Designing a nanobody against an armadillo repeat protein

The target is an armadillo repeat-containing domain-containing protein from Cicadellinae.

Target sequence: MFTTNERLKSRTGKNNVGRYEFLKQLTEEFKSTASPDAKHQVMANLANFSYDPINYEHLRSLGVLDIFLEHLTEEDVTLTRFALGGLCNLALDPENKEYINSSGGISQISNCLSSSCIETVQYAVTSLMFLMTAKYKDEITSDANIARMLELSHHPDKRIQNLAVIFLDDYCHRDQVHRMRSNVTTIPLPGSQAPTPQ

Starting nanobody sequence: QVQLVESGGGLVQAGGSLRLSCAASGSISSIIQMGWYRQAPGKERELVAAIQLLIEPIYYADSVKGRFTISRDNAKNTVYLQMNSLKPEDTAVYYCAAIRLRSAELYWGQGTQVTVSS

A model of the two together, with the target as the first chain:
Amino acid sequence: MFTTNERLKSRTGKNNVGRYEFLKQLTEEFKSTASPDAKHQVMANLANFSYDPINYEHLRSLGVLDIFLEHLTEEDVTLTRFALGGLCNLALDPENKEYINSSGGISQISNCLSSSCIETVQYAVTSLMFLMTAKYKDEITSDANIARMLELSHHPDKRIQNLAVIFLDDYCHRDQVHRMRSNVTTIPLPGSQAPTPQ
Amino acid sequence: QVQLVESGGGLVQAGGSLRLSCAASGSISSIIQMGWYRQAPGKERELVAAIQLLIEPIYYADSVKGRFTISRDNAKNTVYLQMNSLKPEDTAVYYCAAIRLRSAELYWGQGTQVTVSS
Repeated sequence: MFTTNERLKSRTGKNNVGRYEFLKQLTEEFKSTASPDAKHQVMANLANFSYDPINYEHLRSLGVLDIFLEHLTEEDVTLTRFALGGLCNLALDPENKEYINSSGGISQISNCLSSSCIETVQYAVTSLMFLMTAKYKDEITSDANIARMLELSHHPDKRIQNLAVIFLDDYCHRDQVHRMRSNVTTIPLPGSQAPTPQ
Repeated sequence: QVQLVESGGGLVQAGGSLRLSCAASGSISSIIQMGWYRQAPGKERELVAAIQLLIEPIYYADSVKGRFTISRDNAKNTVYLQMNSLKPEDTAVYYCAAIRLRSAELYWGQGTQVTVSS
């Protein structure tokens, strides 16, 4: 059960809890609880608020972006999945995008490309596409990341395959991708195909 | 740039169902999330359901979970909100919204009234 406005009112005894106060109490609960199940539920709830851009100013002022960035370590696979899911949506906003990019987020998200959790890899590829600007393109499309995307373009999960191919075809320089394919072994992998652009 | 047109609102009895549609047109190739918001009289507009179009995670507000279903037609650039087991507290103007790649700016439809009588 996720924390809702109704649950929060019952836990605090207050009516008409505002959105900022609700988010503030969620963040305080995350920081103070020792319960792994409570941490998972609160993180999932915080990530759900990332679907609505109306919340972004509140999430920034409460330090939620830092909470998400701090939990991309794969130490707790469930927390990492929720944190990266939240960051993935937040990355659409220009102010959030700049904060994530300037706070070392590209490196942390790139490390998640190697996750054993299929959803985390999907969020990682998607987040790197959402974070793309001229200023950060070289870091996001590093040779290391392109090599990893080439591997992911052969992943058994179809969604990961498609995301990796979109990244390579639409977000990278064609000459750089071509060079990186030439640097990888020349043995073709079964089942790989370039997607048709939509 | 992006135009969103809602349809399907109306008057319905409590316990009944409605299906809202939202068709997107214009610069639609960059849309990465579509969703439904609602605004009851005297209340703030709230997100009811959303679908991200690349990896398709779905969000539902707790108040509608299990009763409402968001879906999309891949070929028609249209999202739907199937609303079942409607309650009087679901009465609101329902707005389709879209988010484009590289911006969190919300694009809005004109809204469609849903009224649930008891």

Every structure and binding outcome here comes from a model's prediction, not from measurement.

Step 1. Ile32Gln + Leu54Phe sharply decreases predicted affinity relative to the starting nanobody, which remains the working design. Ile32 in CDR1 rests against the target's Leu92 and Phe130, and Leu54 in CDR2 against its Leu163, but the variant cannot be placed reliably. A polar amide may suit the first greasy patch poorly, or a rigid ring may crowd the second.

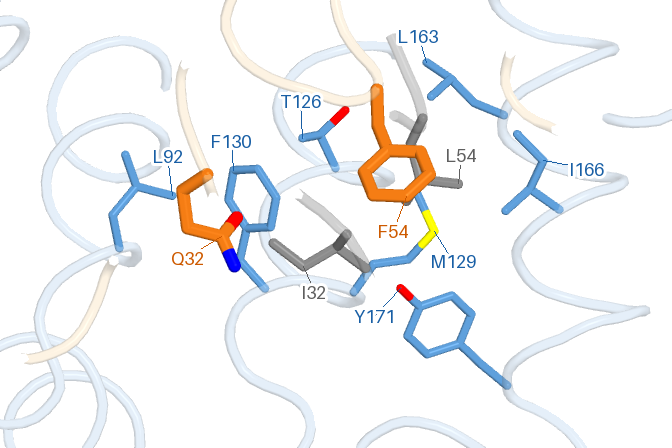
Ile32Gln + Leu54Phe near target Leu92, Phe130 and Leu163, with old side chains in gray, new ones in orange and target residues in blue. The close-ups each come from a single predicted structure, whose polar contacts are dashed; the text counts only contacts that most of the models share.

Step 2. With Ser103Thr + Leu106Gln, both in CDR3, predicted affinity decreases steeply. Ser103 makes a backbone-to-backbone hydrogen bond with target Leu92, and Leu106 leans on target Pro53. After the changes, no dependable binding mode emerges. Threonine has the same backbone as serine, so that bond alone does not explain the loss, though the added methyl group could disturb the loop.

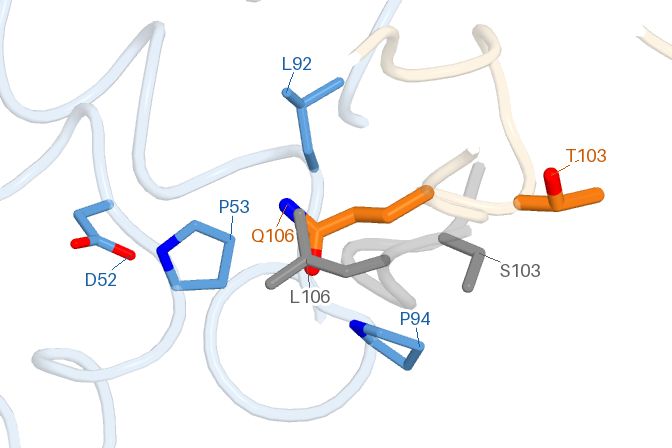
Ser103Thr + Leu106Gln beside target Asp52, Pro53, Leu92 and Pro94.

Step 3. Ile55Gln + Ser103Ile brings a large decrease in predicted affinity and leaves the nanobody's position uncertain. In the working design, Ile55 in CDR2 nestles against the target's Gln122, Tyr123 and Thr126 while its backbone hydrogen bonds to target Arg159. Glutamine may be too polar for that seat, and a branched isoleucine may fit badly where CDR3 meets target Leu92.

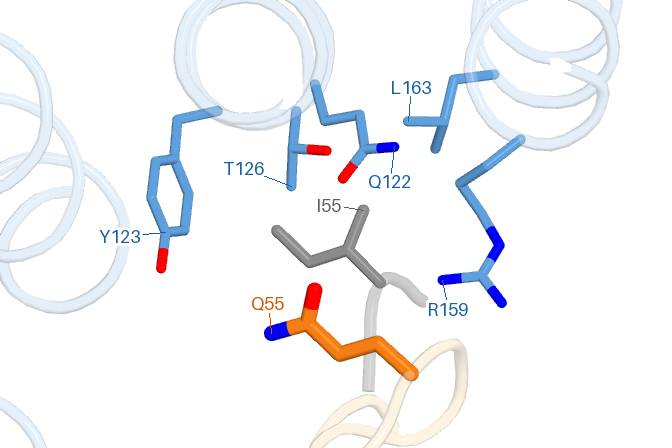
Ile55Gln near target Tyr123, Thr126 and Arg159, with the variant laid onto the earlier design's pose.

Step 4. For Tyr59Asn + Leu101Val, predicted affinity decreases greatly. Tyr59 in CDR2 covers target Asn48 and Tyr51, whereas asparagine keeps only Tyr51, adding a hydrogen bond to it. In CDR3, Val101 trades leucine's contact with target Phe130 for Met129, and its backbone bonds to target Tyr171. The nanobody shifts, gaining a salt bridge from its Arg45 to target Asp52 but parting its Ile32 from target Leu92. The smaller side chains may give up packing that new polar bonds cannot replace.

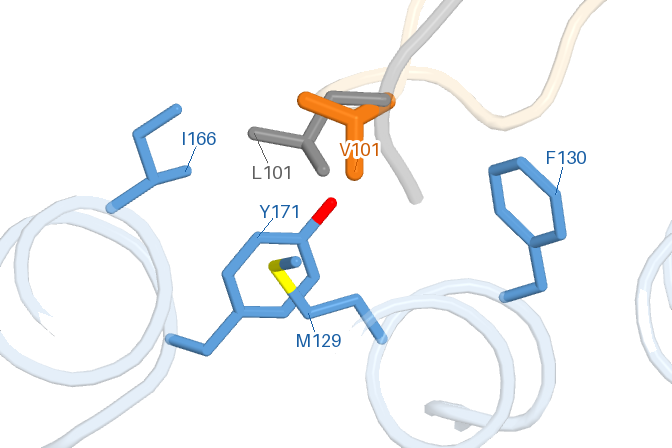
Leu101Val near target Met129, Phe130 and Tyr171, with the old binder laid onto the new pose.

Step 5. Ile55Gly + Ser103Ala decreases predicted affinity by a wide margin, and the model finds no convincing complex. Glycine removes the side chain that lies against target Tyr123 and its neighbors, and probably loosens CDR2. Alanine removes only the hydroxyl of Ser103, which might help shape CDR3 near target Leu92. Either loss could be responsible.

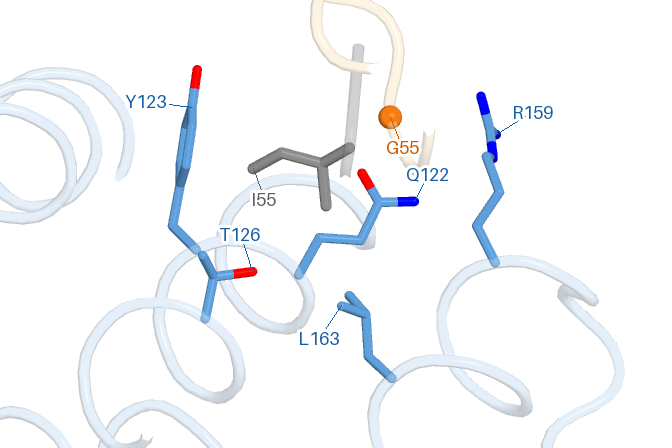
Ile55Gly beside target Gln122, Tyr123, Thr126 and Arg159.

Step 6. After Arg100Asp + Leu106Gln, predicted affinity decreases sharply. Neither arginine nor aspartate at CDR3 position 100 holds a lasting contact with the target, and here Gln106 lets go of target Pro53. The nanobody moves, breaking the hydrogen bonds from its Gln33 to the backbone of target Tyr51 and from its Tyr37 to target Asp52, though other contacts form. The charge reversal may act indirectly, through the shape of the loop.

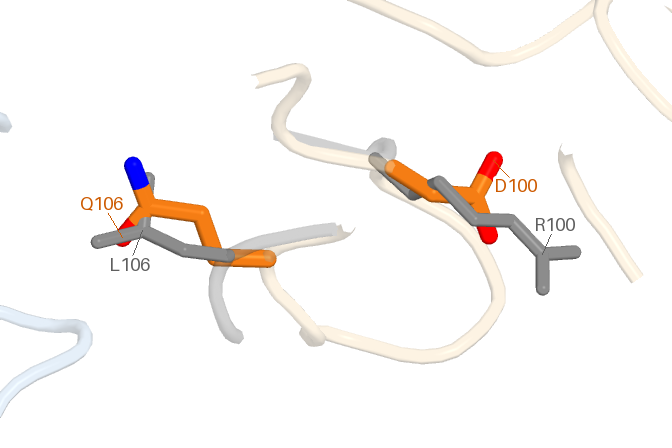
Arg100Asp + Leu106Gln, with the old binder laid onto the new pose and no target residue close enough to draw.

Step 7. Arg102Val + Ser103Met also produces a large decrease in predicted affinity. Arg102 in CDR3 hydrogen bonds to the backbone of target Met132, and Ser103 to that of target Leu92, while the variant has no trustworthy placement. Valine's side chain cannot donate a hydrogen bond, but the bulk of methionine is an equally plausible cause.

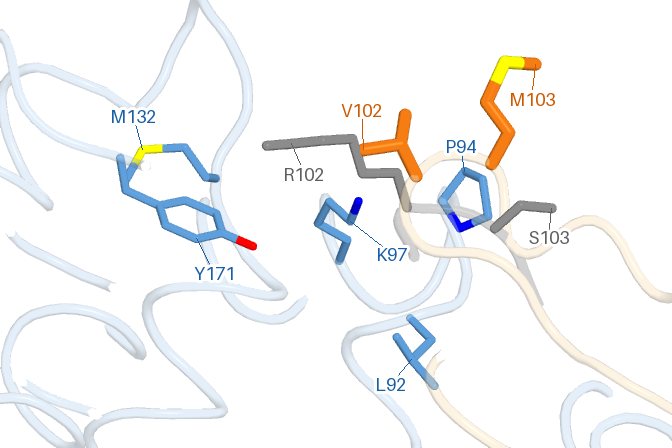
Arg102Val + Ser103Met near target Leu92, Lys97 and Met132, with the variant laid onto the earlier design's pose.

Step 8. With Leu101Met + Leu106Gln, predicted affinity increases, and this becomes the working design. Leu101 touches target Phe130, whereas the longer, more flexible methionine also reaches target Met129 and Tyr171. Its sulfur-containing side chain is a good chemical match for aromatic rings. Gln106 keeps leucine's contact with target Pro53. Methionine is the likelier source of the gain, although neither change is tested alone. The result also suggests that Leu106Gln is not the sole cause of the losses in steps 2 and 6.

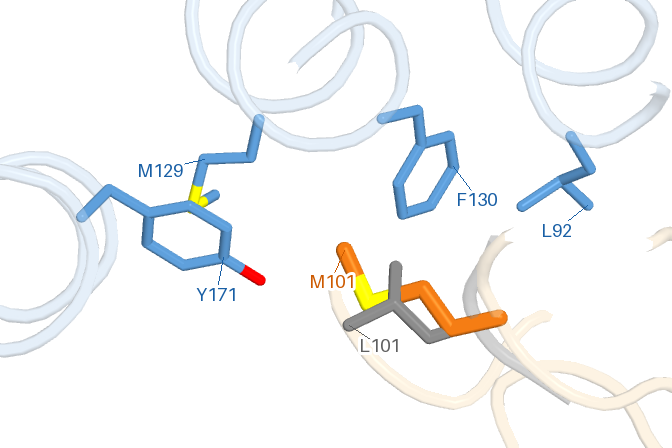
Leu101Met among target Leu92, Met129, Phe130 and Tyr171.

Step 9. Gln52Glu + Ser103Thr greatly decreases predicted affinity, and no reliable binding mode remains. Gln52 in CDR2 only grazes the target's Cys88, Asn89, Thr126 and Phe130, none of which offers a positive charge to balance glutamate. Threonine again alters the residue bonded to target Leu92. Its failure alongside a different partner adds to the suspicion that position 103 is sensitive.

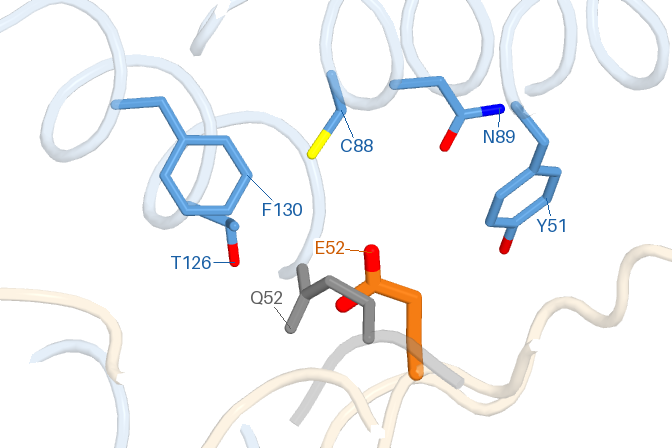
Gln52Glu near target Cys88, Asn89, Thr126 and Phe130.

Step 10. Under Gln33Glu + Ser103Gly, predicted affinity decreases steeply, leaving the complex poorly defined. Gln33 in CDR1 hydrogen bonds to the backbone of target Tyr51. Glutamate has a similar shape but is charged and lacks the amide's donor group. Glycine, meanwhile, may make CDR3 too mobile where it meets target Leu92.

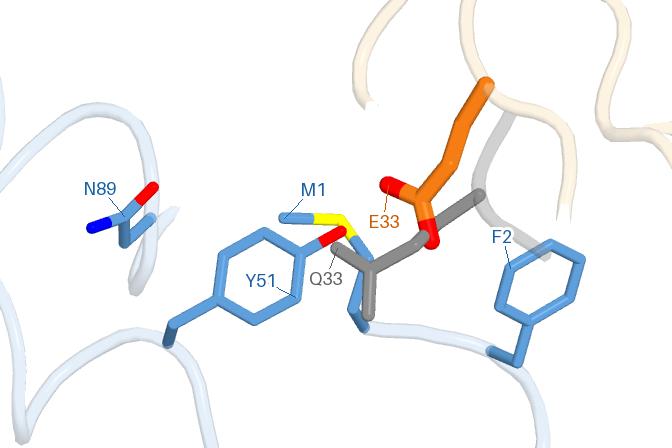
Gln33Glu beside target Tyr51 and Asn89.

Step 11. Pro57Thr + Ile58Thr, both in CDR2, increases predicted affinity, and the pair joins the working design. Pro57 merely brushes target Tyr51 and Tyr123, but Thr57 hydrogen bonds to the first and sits against the second. With both a hydroxyl and a methyl group, threonine seems well suited to these partly polar, partly greasy side chains. Position 58 only skims target Tyr51 before and after, and the nanobody's Ile55 loses touch with target Gln122. The contacts point to Thr57, though Thr58 may contribute.

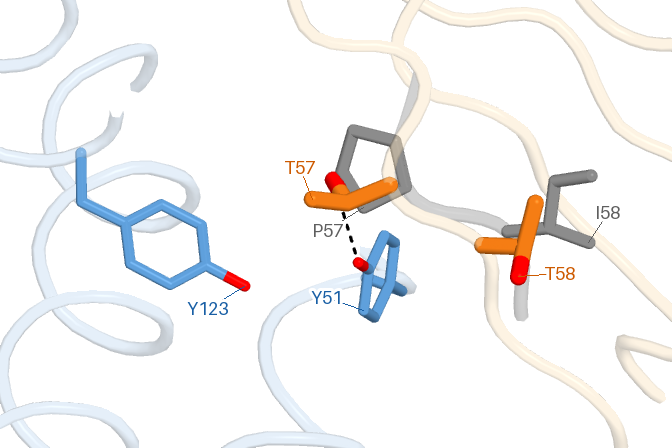
Pro57Thr + Ile58Thr with target Tyr51 and Tyr123.

Step 12. With Ile99Thr + Ala104Val in CDR3, predicted affinity decreases. Ile99 rests on target Pro53, a contact that threonine does not sustain. Ala104 fits against the target's Pro53, Tyr56 and Asp93, of which valine retains only Asp93. The backbone bond from Ser103 to target Leu92 also disappears. Less hydrophobic surface at 99, more bulk at 104, or both may unseat the loop.

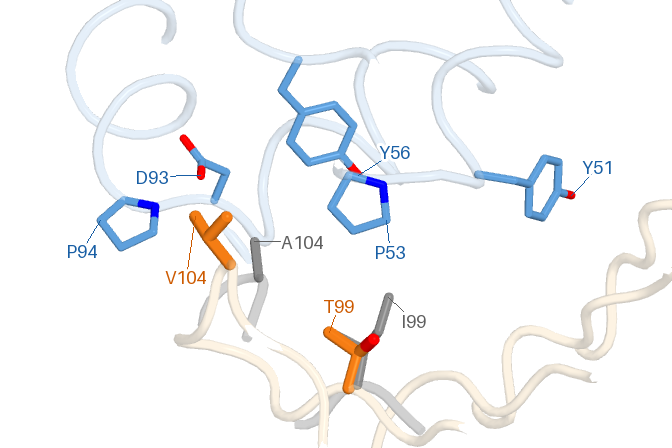
Ile99Thr + Ala104Val near target Pro53, Tyr56 and Asp93.

Step 13. Arg102Tyr + Ala104Gly leaves predicted affinity about the same and is not kept. In the working design, Arg102 now makes only glancing contact with target Leu92, Pro94 and Lys97. Tyrosine lies against target Tyr171, hydrogen bonds to it, and bonds through its backbone to target Lys97. Glycine gives up alanine's packing but takes over the backbone bond to target Leu92 from Ser103. The gains and losses may cancel.

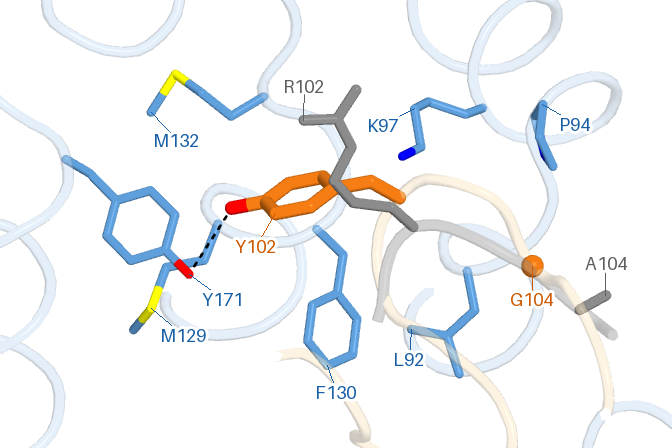
Arg102Tyr + Ala104Gly beside target Leu92, Lys97 and Tyr171.

Step 14. For Gln33Met + Arg102His, predicted affinity is essentially unchanged, so the working design stands. Met33 replaces the hydrogen bond to target Tyr51 with packing against Tyr51 and Asn89, and His102 hydrogen bonds to target Lys97. The nanobody shifts, bringing its framework Glu44 to target Asn15, while Met101 leaves target Tyr171 and Ala104 leaves target Pro53 and Tyr56. These contacts appear replaceable when others compensate.

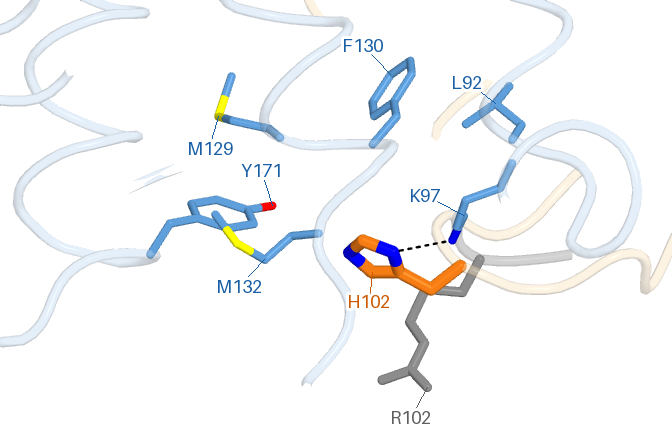
Arg102His near target Lys97, Met132 and Tyr171.

Step 15. Gln33Ser + Ala104Arg causes a large decrease in predicted affinity, with no credible docking position. Serine may be too short either to bond to target Tyr51 as glutamine does or to lie against it as methionine does. Arginine could in principle pair with target Asp93, but it is probably too big for alanine's place beside target Pro53 and Tyr56.

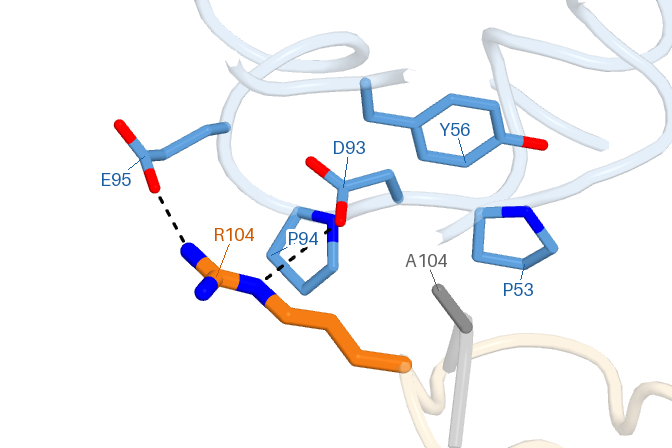
Ala104Arg among target Pro53, Tyr56, Asp93 and Glu95.

Step 16. Following Ile99Gln + Arg102Lys, predicted affinity decreases sharply. Gln99 contacts target Leu92 instead of Pro53, and Ala104 loses target Pro53 and Tyr56. Lysine, like arginine, hardly reaches the target, and a new salt bridge from the nanobody's Glu44 to target Arg19 does not rescue the variant. Since position 102 accepts quite different residues in steps 13 and 14, the polar replacement of Ile99 is the stronger suspect.

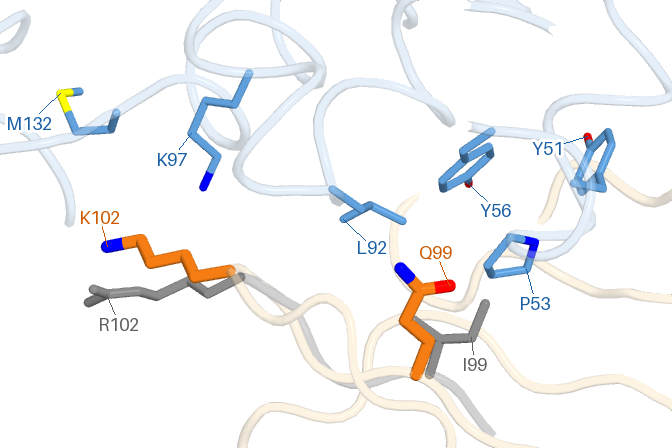
Ile99Gln + Arg102Lys near target Pro53, Tyr56, Leu92 and Lys97.

Step 17. Gln52Phe + Ala104Phe decreases predicted affinity greatly, and the model cannot settle on a complex. Gln52 lightly touches target Asn89, Thr126 and Phe130, but light contact need not mean room for a ring. Phenylalanine at 104 probably crowds target Pro53, Tyr56 and Asp93, in line with the losses that accompany valine and arginine there.

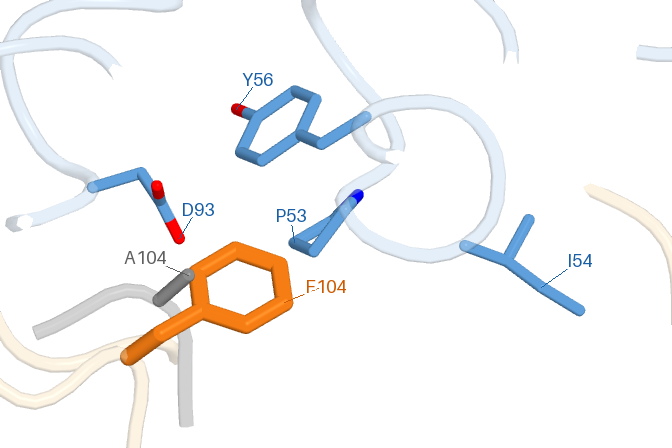
Ala104Phe near target Pro53, Tyr56 and Asp93, with the variant laid onto the earlier design's pose.

The best design overall comes from step 11 and carries Pro57Thr + Ile58Thr + Leu101Met + Leu106Gln. Its predicted affinity is higher than the starting nanobody's, and its interface is modelled with confidence.

Final sequence: QVQLVESGGGLVQAGGSLRLSCAASGSISSIIQMGWYRQAPGKERELVAAIQLLIETTYYADSVKGRFTISRDNAKNTVYLQMNSLKPEDTAVYYCAAIRMRSAEQYWGQGTQVTVSS

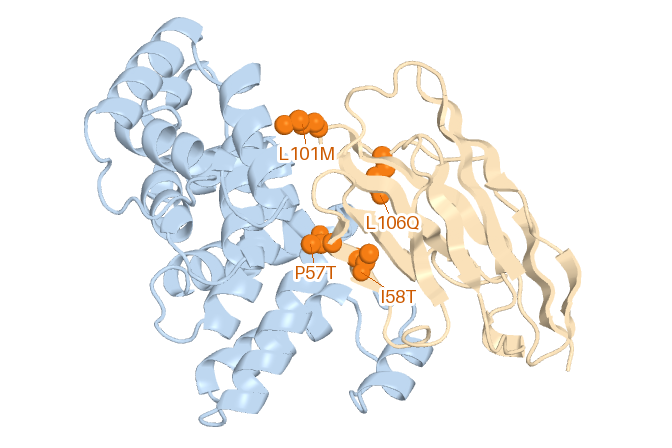
The whole final complex, with the target in pale blue, the nanobody in pale orange and side chains that differ from the start as orange spheres.

The predictions favor a binder that surrounds the target's Tyr51, Asp52 and Pro53 with both packing and hydrogen bonds. On the nanobody, Gln33 and Thr57 bond to that tyrosine while Leu47 and Tyr59 lie against it. Framework Tyr37 bonds to the aspartate, and Ile99, Ala104 and Gln106 gather around the proline. Position 99 appears to need a hydrophobic side chain, and position 104 a very small one.

Elsewhere, the favored side chains are mostly hydrophobic: Ile32 against target Leu92 and Phe130, a long, flexible Met101 against target Phe130 and Tyr171, Leu54 against target Leu163, and Ile55 against target Tyr123 and Leu163. The nanobody's acidic Glu56 adds a salt bridge to target Arg159. Ser103, whose backbone bonds to target Leu92, looks worth keeping, since every variant that replaces it fares far worse. Position 102 is more permissive.

The predictions argue against bulk at nanobody position 104, polar replacements at 32, 55 and 99, and new negative charges at 33, 52 and 100. Because every change is made in a pair, these preferences remain inferences. Both gains in predicted affinity come from pairs that add contact with the target's aromatic residues while leaving the binding pose in place.